A binder to this toxin from Alcanivoracaceae faces a chemically mixed surface. Along its helices, leucine, valine and tryptophan side chains lie among charged ones, and beside them runs a strand. The problem is to cover the greasy parts without leaving a charge or a polar group buried and unpaired.

Target sequence: MPTSLILSPAAHEDLVAIRQYGTLSWGKTRSDRYLDDLKEALWSLLENPGTGRARPELPGEIRSRSVCSHVIFYRMQTSQLEIIRILHARQDVNRHL

Starting nanobody (VHH): EVQLVESGGGVVQPGGSLRLSCAASGFTIDDNIMSWVRQAPGKGPEWVSYIFDVINMIRYADSVKGRFTISRDNSKNTLYLQMNSLRPEDTALYYCAKPTGIGDGVSFDLSSQGTLVTVSS

Folding the sequences together gives this model.
């Protein structure tokens, strides 16, 4: 079972962009609540990493988990859960990998 | 132009407390992952804690969990490490860093020079 959660640089940028969009669109309070939901989903996934959907069409043994309006793309490592991307559900995953 | 400046180190008895500060300039800490790292004499660097404000994510090394608290003051663009219940094995050079990623073996875009914490009677 992985014991740590790792954000790729791209996933890091995804979260910053989600905060910026949410703050401009809904204000800070609602954006913070949305980001807390994403955080809780990330921790839930760390506890149960096998519950996400396998994505064999994507390179590198990627799995995905939907949360709110976003999809978390991740990979299970020996001691780490690697978060690869956090994309809006309407985004084309093949373009963004 | 971009720098991290830390302060607050010193000598303290076992069971004592210290608060370290790390002032950032040239970038904002609230959009970045920020970390504390320590290096004991004769040993390699050891990650202590990180904070990612965007998602309110805070993590600690098992060796300091429950005793150390990372925090920030975004209005002062300053990172903090509150160290309680200090032990002799906490003796190290402590520095703050802006890592290039998260996880073991990551490198840093930027790090401070470090402040010495000595826990000794």
């Amino acid at each position: 079972m992985p014991t740590s959660l790792i954000l790729s640089p791209a996933a890091h940028e995804d979260l910053v962009a989600i905060r910026q969009y949410g703050t401009l669109s809904w204000g800070k309070t609602r954006s913070d609540r949305y980001l807390d939901d994403l955080k809780e989903a990330l921790w839930s996934l760390l506890e149960n990493p096998g519950t996400g959907r396998a994505r064999p069409e994507l390179p590198g043994e990627i799995r995905s988990r939907s949360v709110c309006s976003h999809v978390i793309f991740y990979r299970m490592q020996t001691s780490q859960l690697e978060i690869i991307r956090i994309l809006h559900a309407r985004q084309d995953v093949n373009r963004h990998l | 132009e971009v720098q991290l400046v830390e302060s607050g180190g010193g000598v303290v008895q076992p069971g004592g407390s210290l608060r370290l500060s790390c002032a950032a300039s040239g970038f904002t800490i609230d959009d970045n992952i920020m970390s504390w790292v320590r290096q004991a004499p004769g040993k390699g660097p050891e990650w202590v804690s990180y904070i990612f404000d965007v998602i309110n994510m805070i993590r600690y090394a098992d060796s300091v969990k429950g005793r150390f608290t990372i925090s920030r003051d975004n209005s002062k663009n300053t990172l903090y490490l509150q160290m309680n219940s200090l032990r002799p094995e906490d003796t190290a050079l402590y520095y703050c860093a802006k890592p290039t990623g998260i996880g073991d073996g990551v490198s840093f875009d930027l790090s401070s020079q470090g402040t010495l914490v000595t826990v000794s009677s």

Residues are numbered sequentially along each chain, not by an antibody scheme. Nothing here was measured: the structures were predicted, and each change in binding reflects how the prediction rated that variant's interface. The starting nanobody, the first parent sequence, could not be placed reliably on the toxin.

## Trial 1: I33R

The swap I33R, in the binder's CDR1, lowered computed binding. It put a long, positively charged side chain where a compact hydrocarbon had been, but neither version had a dependable position on the target, so contacts could not explain the drop.

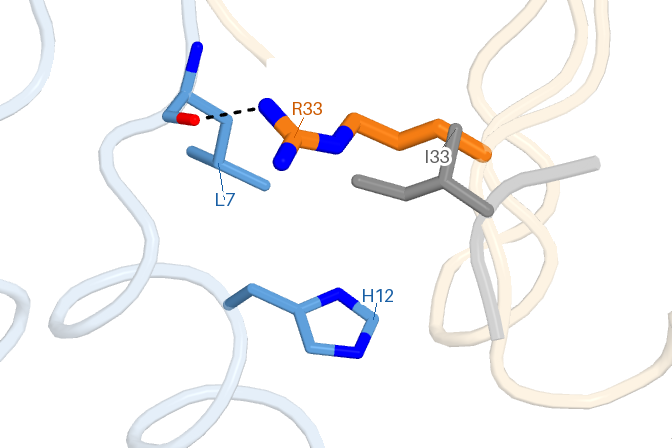
The I33R swap, with the old side chain in gray, the new one in orange, and target residues Leu7 and His12 in blue. Here and below, any dashes link polar atoms that lie close in one sampled model; only those that persist from model to model count as bonds in the text.

## Trial 2: D53T

With D53T in CDR2, computed binding stayed about the same. Trading a negative charge for a small, neutral, branched side chain left the complex just as uncertain, and the parent sequence kept Asp53.

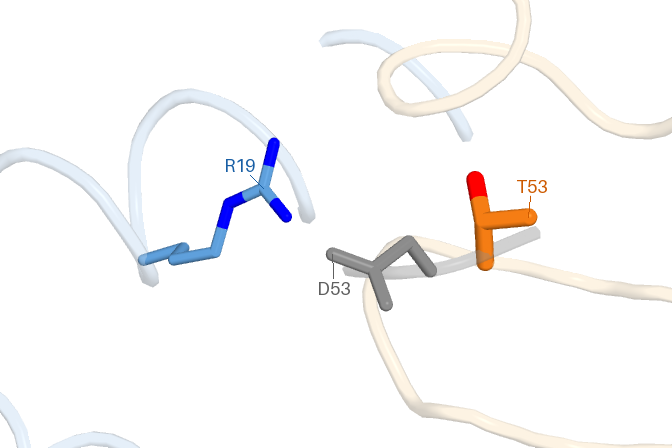
The D53T swap with target Arg19.

## Trial 3: I102T

Computed binding went down with I102T in CDR3. Threonine kept the branched shape of isoleucine while making it smaller and more polar. The lost hydrocarbon may have mattered, though there was no trustworthy interface in which to check.

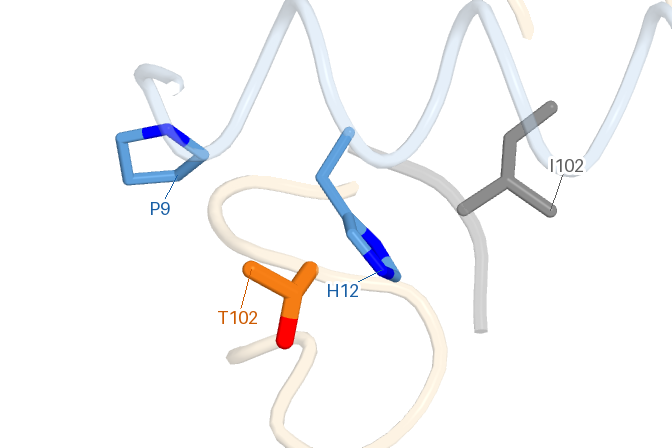
The I102T swap with target Pro9 and His12, the old binder laid onto the new pose.

## Trial 4: N56W

Back in CDR2, N56W reduced computed binding. A small amide that can both give and accept hydrogen bonds became a bulky indole. The nanobody's placement remained unresolved, and so did the cause.

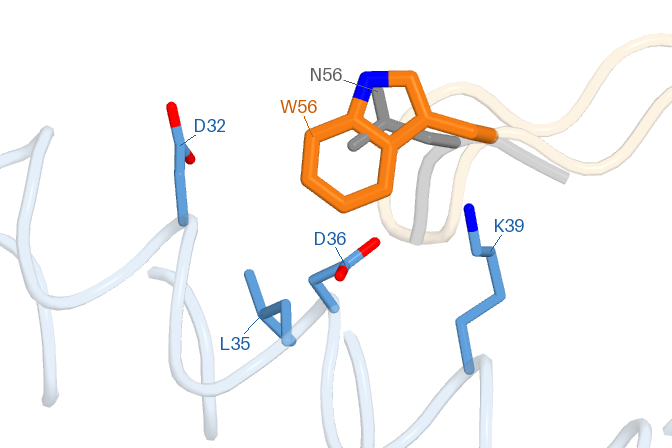
The N56W swap with target Asp32, Leu35, Asp36 and Lys39.

## Trial 5: N32V

The CDR1 swap N32V also sent computed binding down. Making this position nonpolar did not settle the binder onto the toxin, leaving no contacts to interpret. The starting design was still the parent sequence.

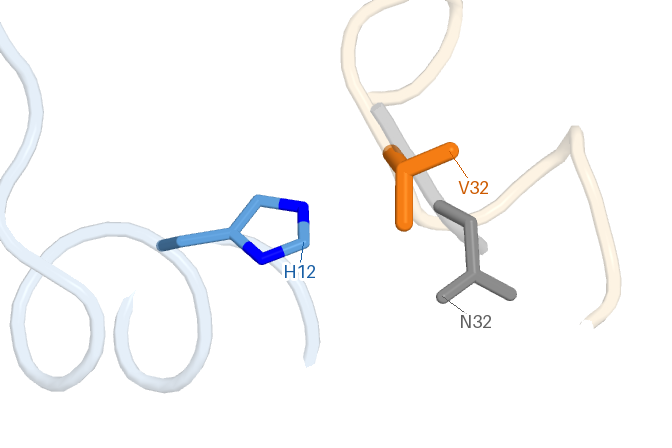
The N32V swap with target His12.

## Trial 6: F52Y

With F52Y, at the start of CDR2, computed binding went up, and the variant became the parent sequence. The nanobody now took up a well-defined position. Its Tyr52 lay against target Leu7, His12 and Leu15, spanning strand and helix, and made a hydrogen bond to His12.

Tyrosine differs from phenylalanine only by a hydroxyl, so it could offer the leucines the same ring while giving the histidine a polar partner. That plausibly helped fix one orientation, although Phe52 had no reliable contacts for comparison.

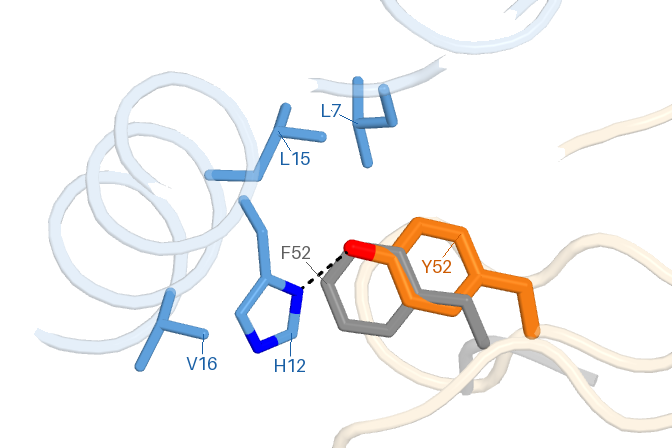
The F52Y swap with target Leu7, His12, Leu15 and Val16.

## Trial 7: R59W

Just beyond CDR2, R59W brought computed binding down. Binder Arg59 had rested against target Trp43, and with tryptophan in its place the complex was no longer well defined. Arginine's flexible chain and flat, charged tip both suit an aromatic face, and a rigid indole may have been unable to lie the same way.

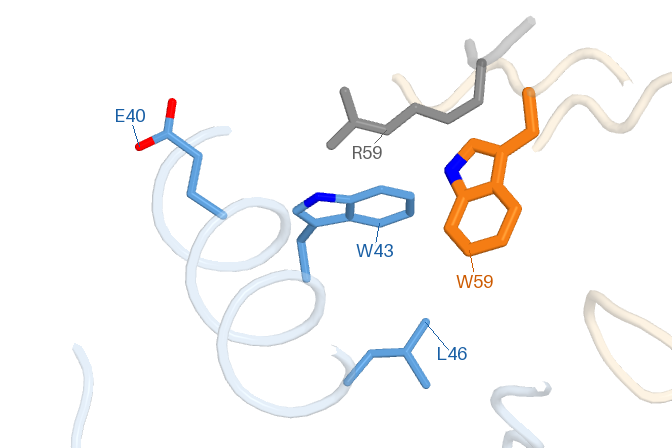
The R59W swap with target Glu40, Trp43 and Leu46.

## Trial 8: M57Q

Computed binding fell steeply with M57Q in CDR2. Binder Met57 had nestled against target Lys39 and Trp43, whereas the glutamine variant could not be placed with confidence. The two side chains are similar in length, which points to polarity: an amide is probably a poor substitute for a thioether beside an indole and the hydrocarbon stem of a lysine.

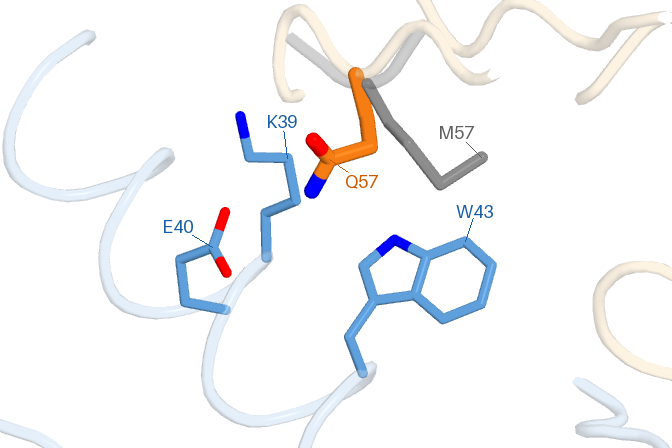
The M57Q swap with target Lys39, Glu40 and Trp43, the variant laid onto the earlier design's pose.

## Trial 9: V106L

In CDR3, V106L lowered computed binding. Binder Val106 had only grazed target Ser4, yet the slightly longer leucine left the whole arrangement in doubt. So faint a contact does not explain the loss.

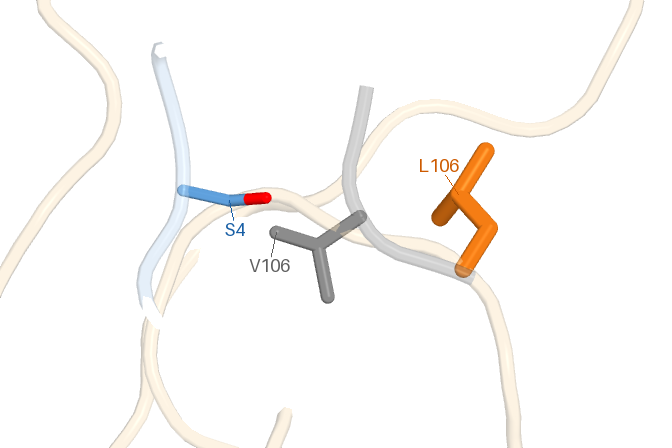
The V106L swap with target Ser4.

## Trial 10: V54Y

The CDR2 swap V54Y caused a large drop in computed binding. Binder Val54 had sat against Leu15 and Val16 on a target helix, a match of small aliphatic surfaces. With tyrosine no reliable complex emerged, most likely because the long ring could not fit where the loop came so close to the helix.

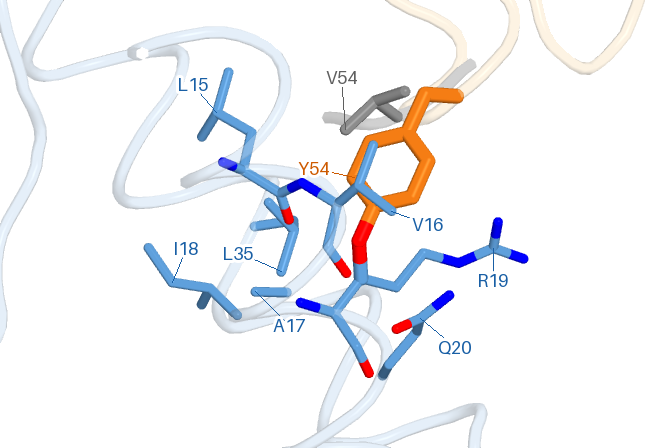
The V54Y swap with target residues including Leu15, Val16, Arg19 and Leu35.

## Trial 11: I102Y

Computed binding went far down with I102Y. Binder Ile102 had joined its backbone to that of target Leu5 by a hydrogen bond, while also leaning on target Trp43. The tyrosine variant had no settled position. Since the smaller threonine had also fared worse in the starting design, this position seemed to prefer a medium-sized, wholly nonpolar side chain.

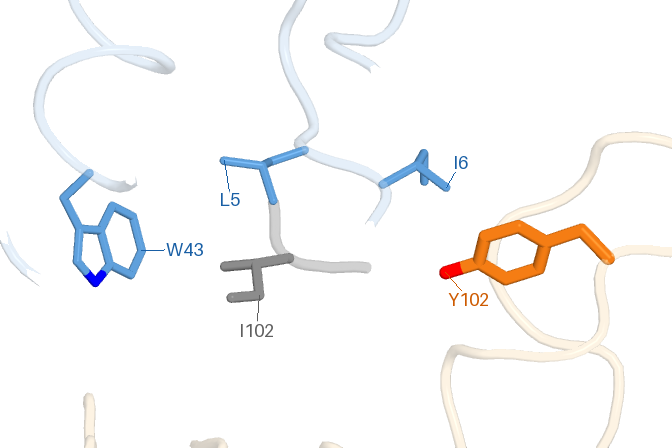
The I102Y swap with target Leu5, Ile6 and Trp43, the variant laid onto the earlier design's pose.

## Trial 12: G101F

Next door in CDR3, G101F decreased computed binding. Binder Gly101 had brushed Leu5 and Ile6 of the target strand, and adding a phenyl ring made the placement uncertain. A light contact need not mean spare room: the absence of a side chain may be what let this loop approach the strand.

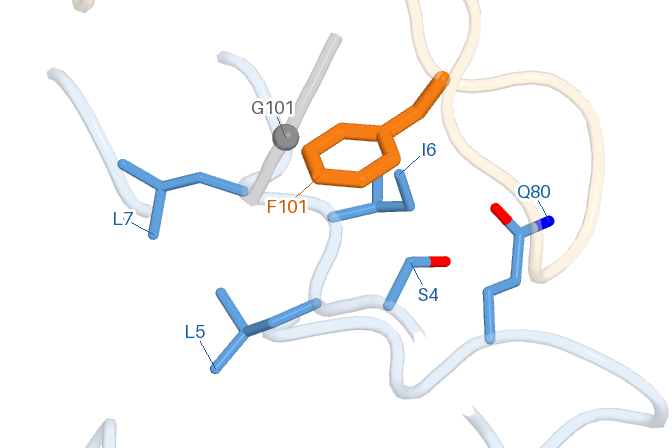
The G101F swap with target Ser4, Leu5, Ile6, Leu7 and Gln80, the variant laid onto the earlier design's pose.

## Trial 13: D53P

With D53P in CDR2, computed binding rose sharply, and the swap joined F52Y in the parent sequence. The backbone of binder Asp53 had made a hydrogen bond to target Arg19, which Pro53 hardly touched. The gains came elsewhere. Binder Asp30 now held Arg19 through a salt bridge and a backbone hydrogen bond, and the backbone of binder Asn56 bonded to target Lys39.

Proline restricts the backbone, so it may have held CDR2 in a shape that seated both it and CDR1 better. Simply removing the charge is a less likely explanation, since threonine had made little difference, albeit in the starting design.

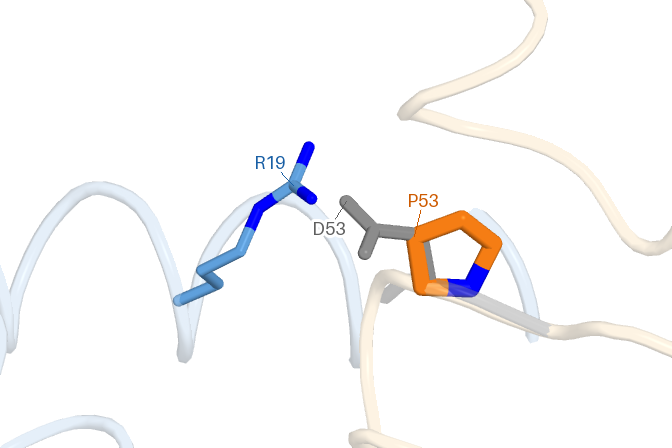
The D53P swap with target Arg19.

## Trial 14: G101I

Against this new parent sequence, G101I cut computed binding heavily. Binder Gly101 had again been just skimming target Leu5 and Ile6, and with isoleucine the complex lost definition. Both an aromatic and a branched side chain had now done worse here, suggesting a need for glycine's small size or its backbone freedom.

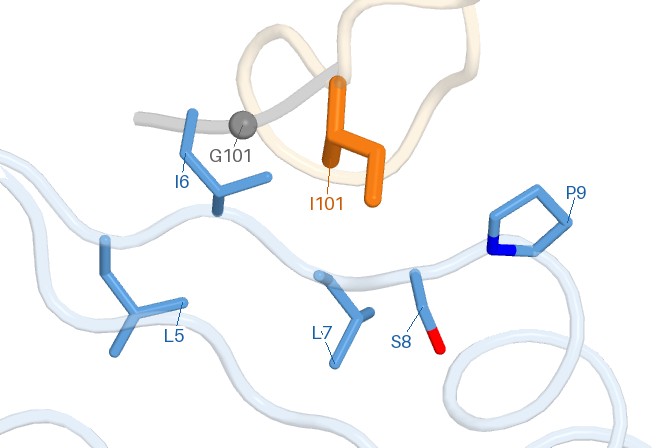
The G101I swap with target Leu5, Ile6, Leu7, Ser8 and Pro9.

## Trial 15: N56D

A large fall in computed binding followed N56D. Binder Asn56 had made hydrogen bonds to target Asp36 and to the backbone of target Asp32, while its own backbone engaged target Lys39. The aspartate variant had no dependable placement. Aspartate has nearly the same shape but lacks the amide's donor hydrogens, and its charge was probably unwelcome beside the target's acids.

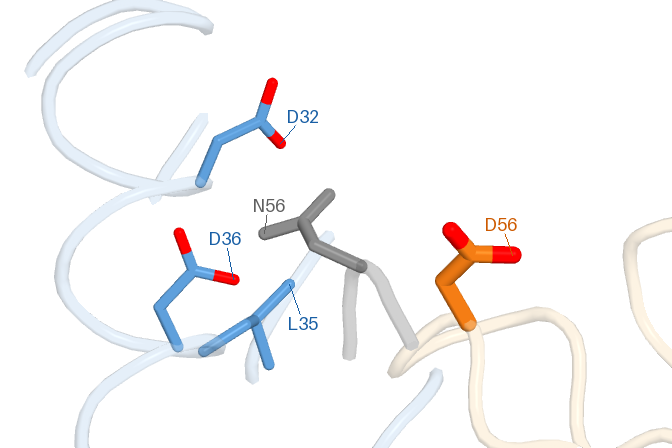
The N56D swap with target Asp32, Leu35 and Asp36.

## Trial 16: N56T

At the same position, N56T also drove computed binding far down. The asparagine's bonds to target Asp32, Asp36 and Lys39 again gave way to an ill-defined complex. Threonine is neutral, so repulsion cannot be the whole story at this site. Taken with the aspartate and tryptophan results, this suggested that the amide's particular reach and hydrogen-bonding geometry mattered.

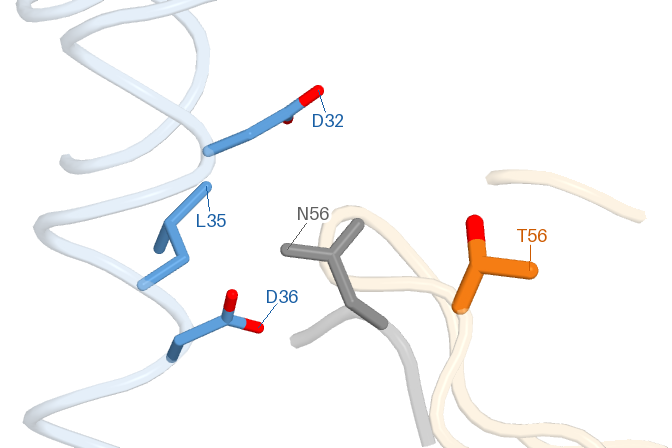
The N56T swap with target Asp32, Leu35 and Asp36, the variant laid onto the earlier design's pose.

## Trial 17: P53W

Computed binding dropped a long way with P53W. The nanobody still had a defined position, and its Trp53 touched target Arg19 as lightly as proline had, but binder Asp30 lost its backbone hydrogen bond to that arginine. This seems a small change for so large an effect, though it fits the idea that proline worked through loop shape. Pro53 stayed.

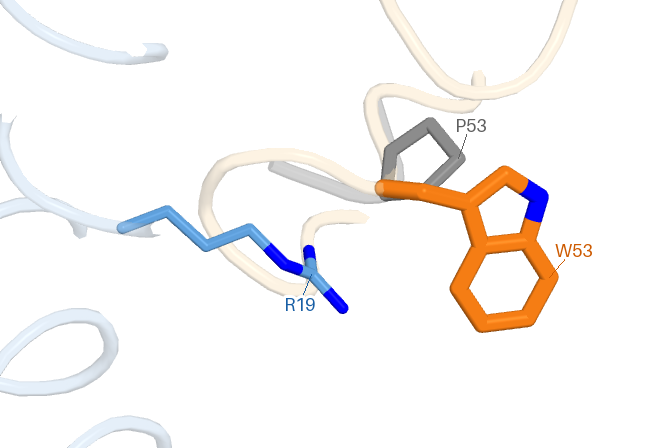
The P53W swap with target Arg19.

## Trial 18: G105D

The CDR3 swap G105D raised computed binding and was kept. Binder Gly105 had made no consistent contact with the target. Asp105 lay against target Ser79 and hydrogen-bonded to it, while its backbone bonded to target Ser4 and Gln80. The backbone of binder Asp104 also gained a bond to Ser4.

A carboxylate suits a serine hydroxyl, and that pairing may have drawn the loop onto this polar edge of the site. There was a price: binder Asn56 lost its bond to the backbone of target Asp32, and binder Val106 lost the packing it had by then made against target Ile6.

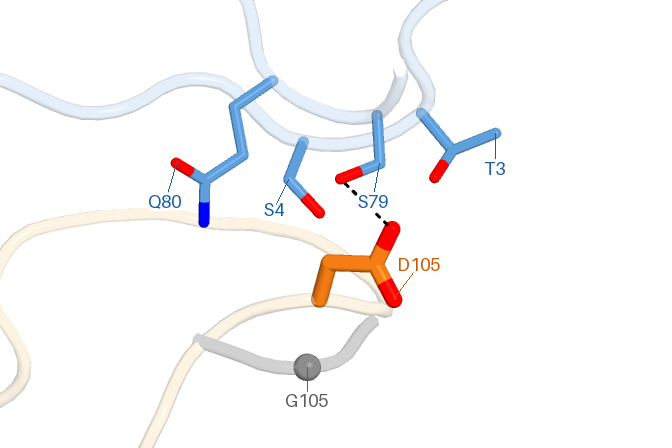
The G105D swap with target Thr3, Ser4, Ser79 and Gln80.

## The resulting design

The best design carried F52Y, D53P and G105D. Its computed binding was far above that of the start, and its interface was predicted with confidence.

Final sequence: EVQLVESGGGVVQPGGSLRLSCAASGFTIDDNIMSWVRQAPGKGPEWVSYIYPVINMIRYADSVKGRFTISRDNSKNTLYLQMNSLRPEDTALYYCAKPTGIGDDVSFDLSSQGTLVTVSS

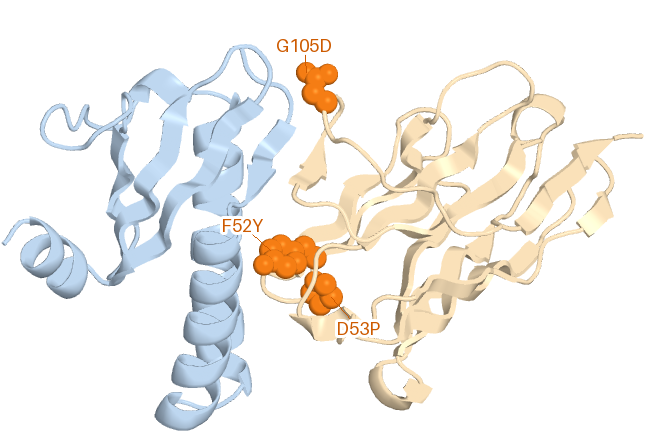
The whole final complex, with the target in pale blue, the binder in pale orange, and the side chains that differ from the start as orange spheres.

## What this target wants

The predictions favored a closely fitted nonpolar center. Binder Ile33, Tyr52, Val54 and Ile55 together covered target Leu7, Leu15 and Val16, while binder Met57 and Arg59 lay against target Trp43. Tyrosine was preferred to phenylalanine at binder position 52, although its bond to target His12 was not among the final contacts.

Around that center, they favored specific polar partners: binder Asp30 and Asp31 for target Arg19, the amide of binder Asn56 for target Asp36, and binder Asp105 for target Ser79. Backbone shape appeared to count too, with proline preferred at binder position 53, and glycine at 101, between the main-chain bonds from binder Thr100 and Ile102 to target Leu7 and Leu5.

On the binder, the predictions argued against large aromatics at 53, 54, 56, 59, 101 and 102, against more polar replacements for Met57 or Ile102, and against even close substitutes for Asn56 or Val106. They favored a well-placed hydrogen-bonding group or a restrained loop over added hydrophobic bulk.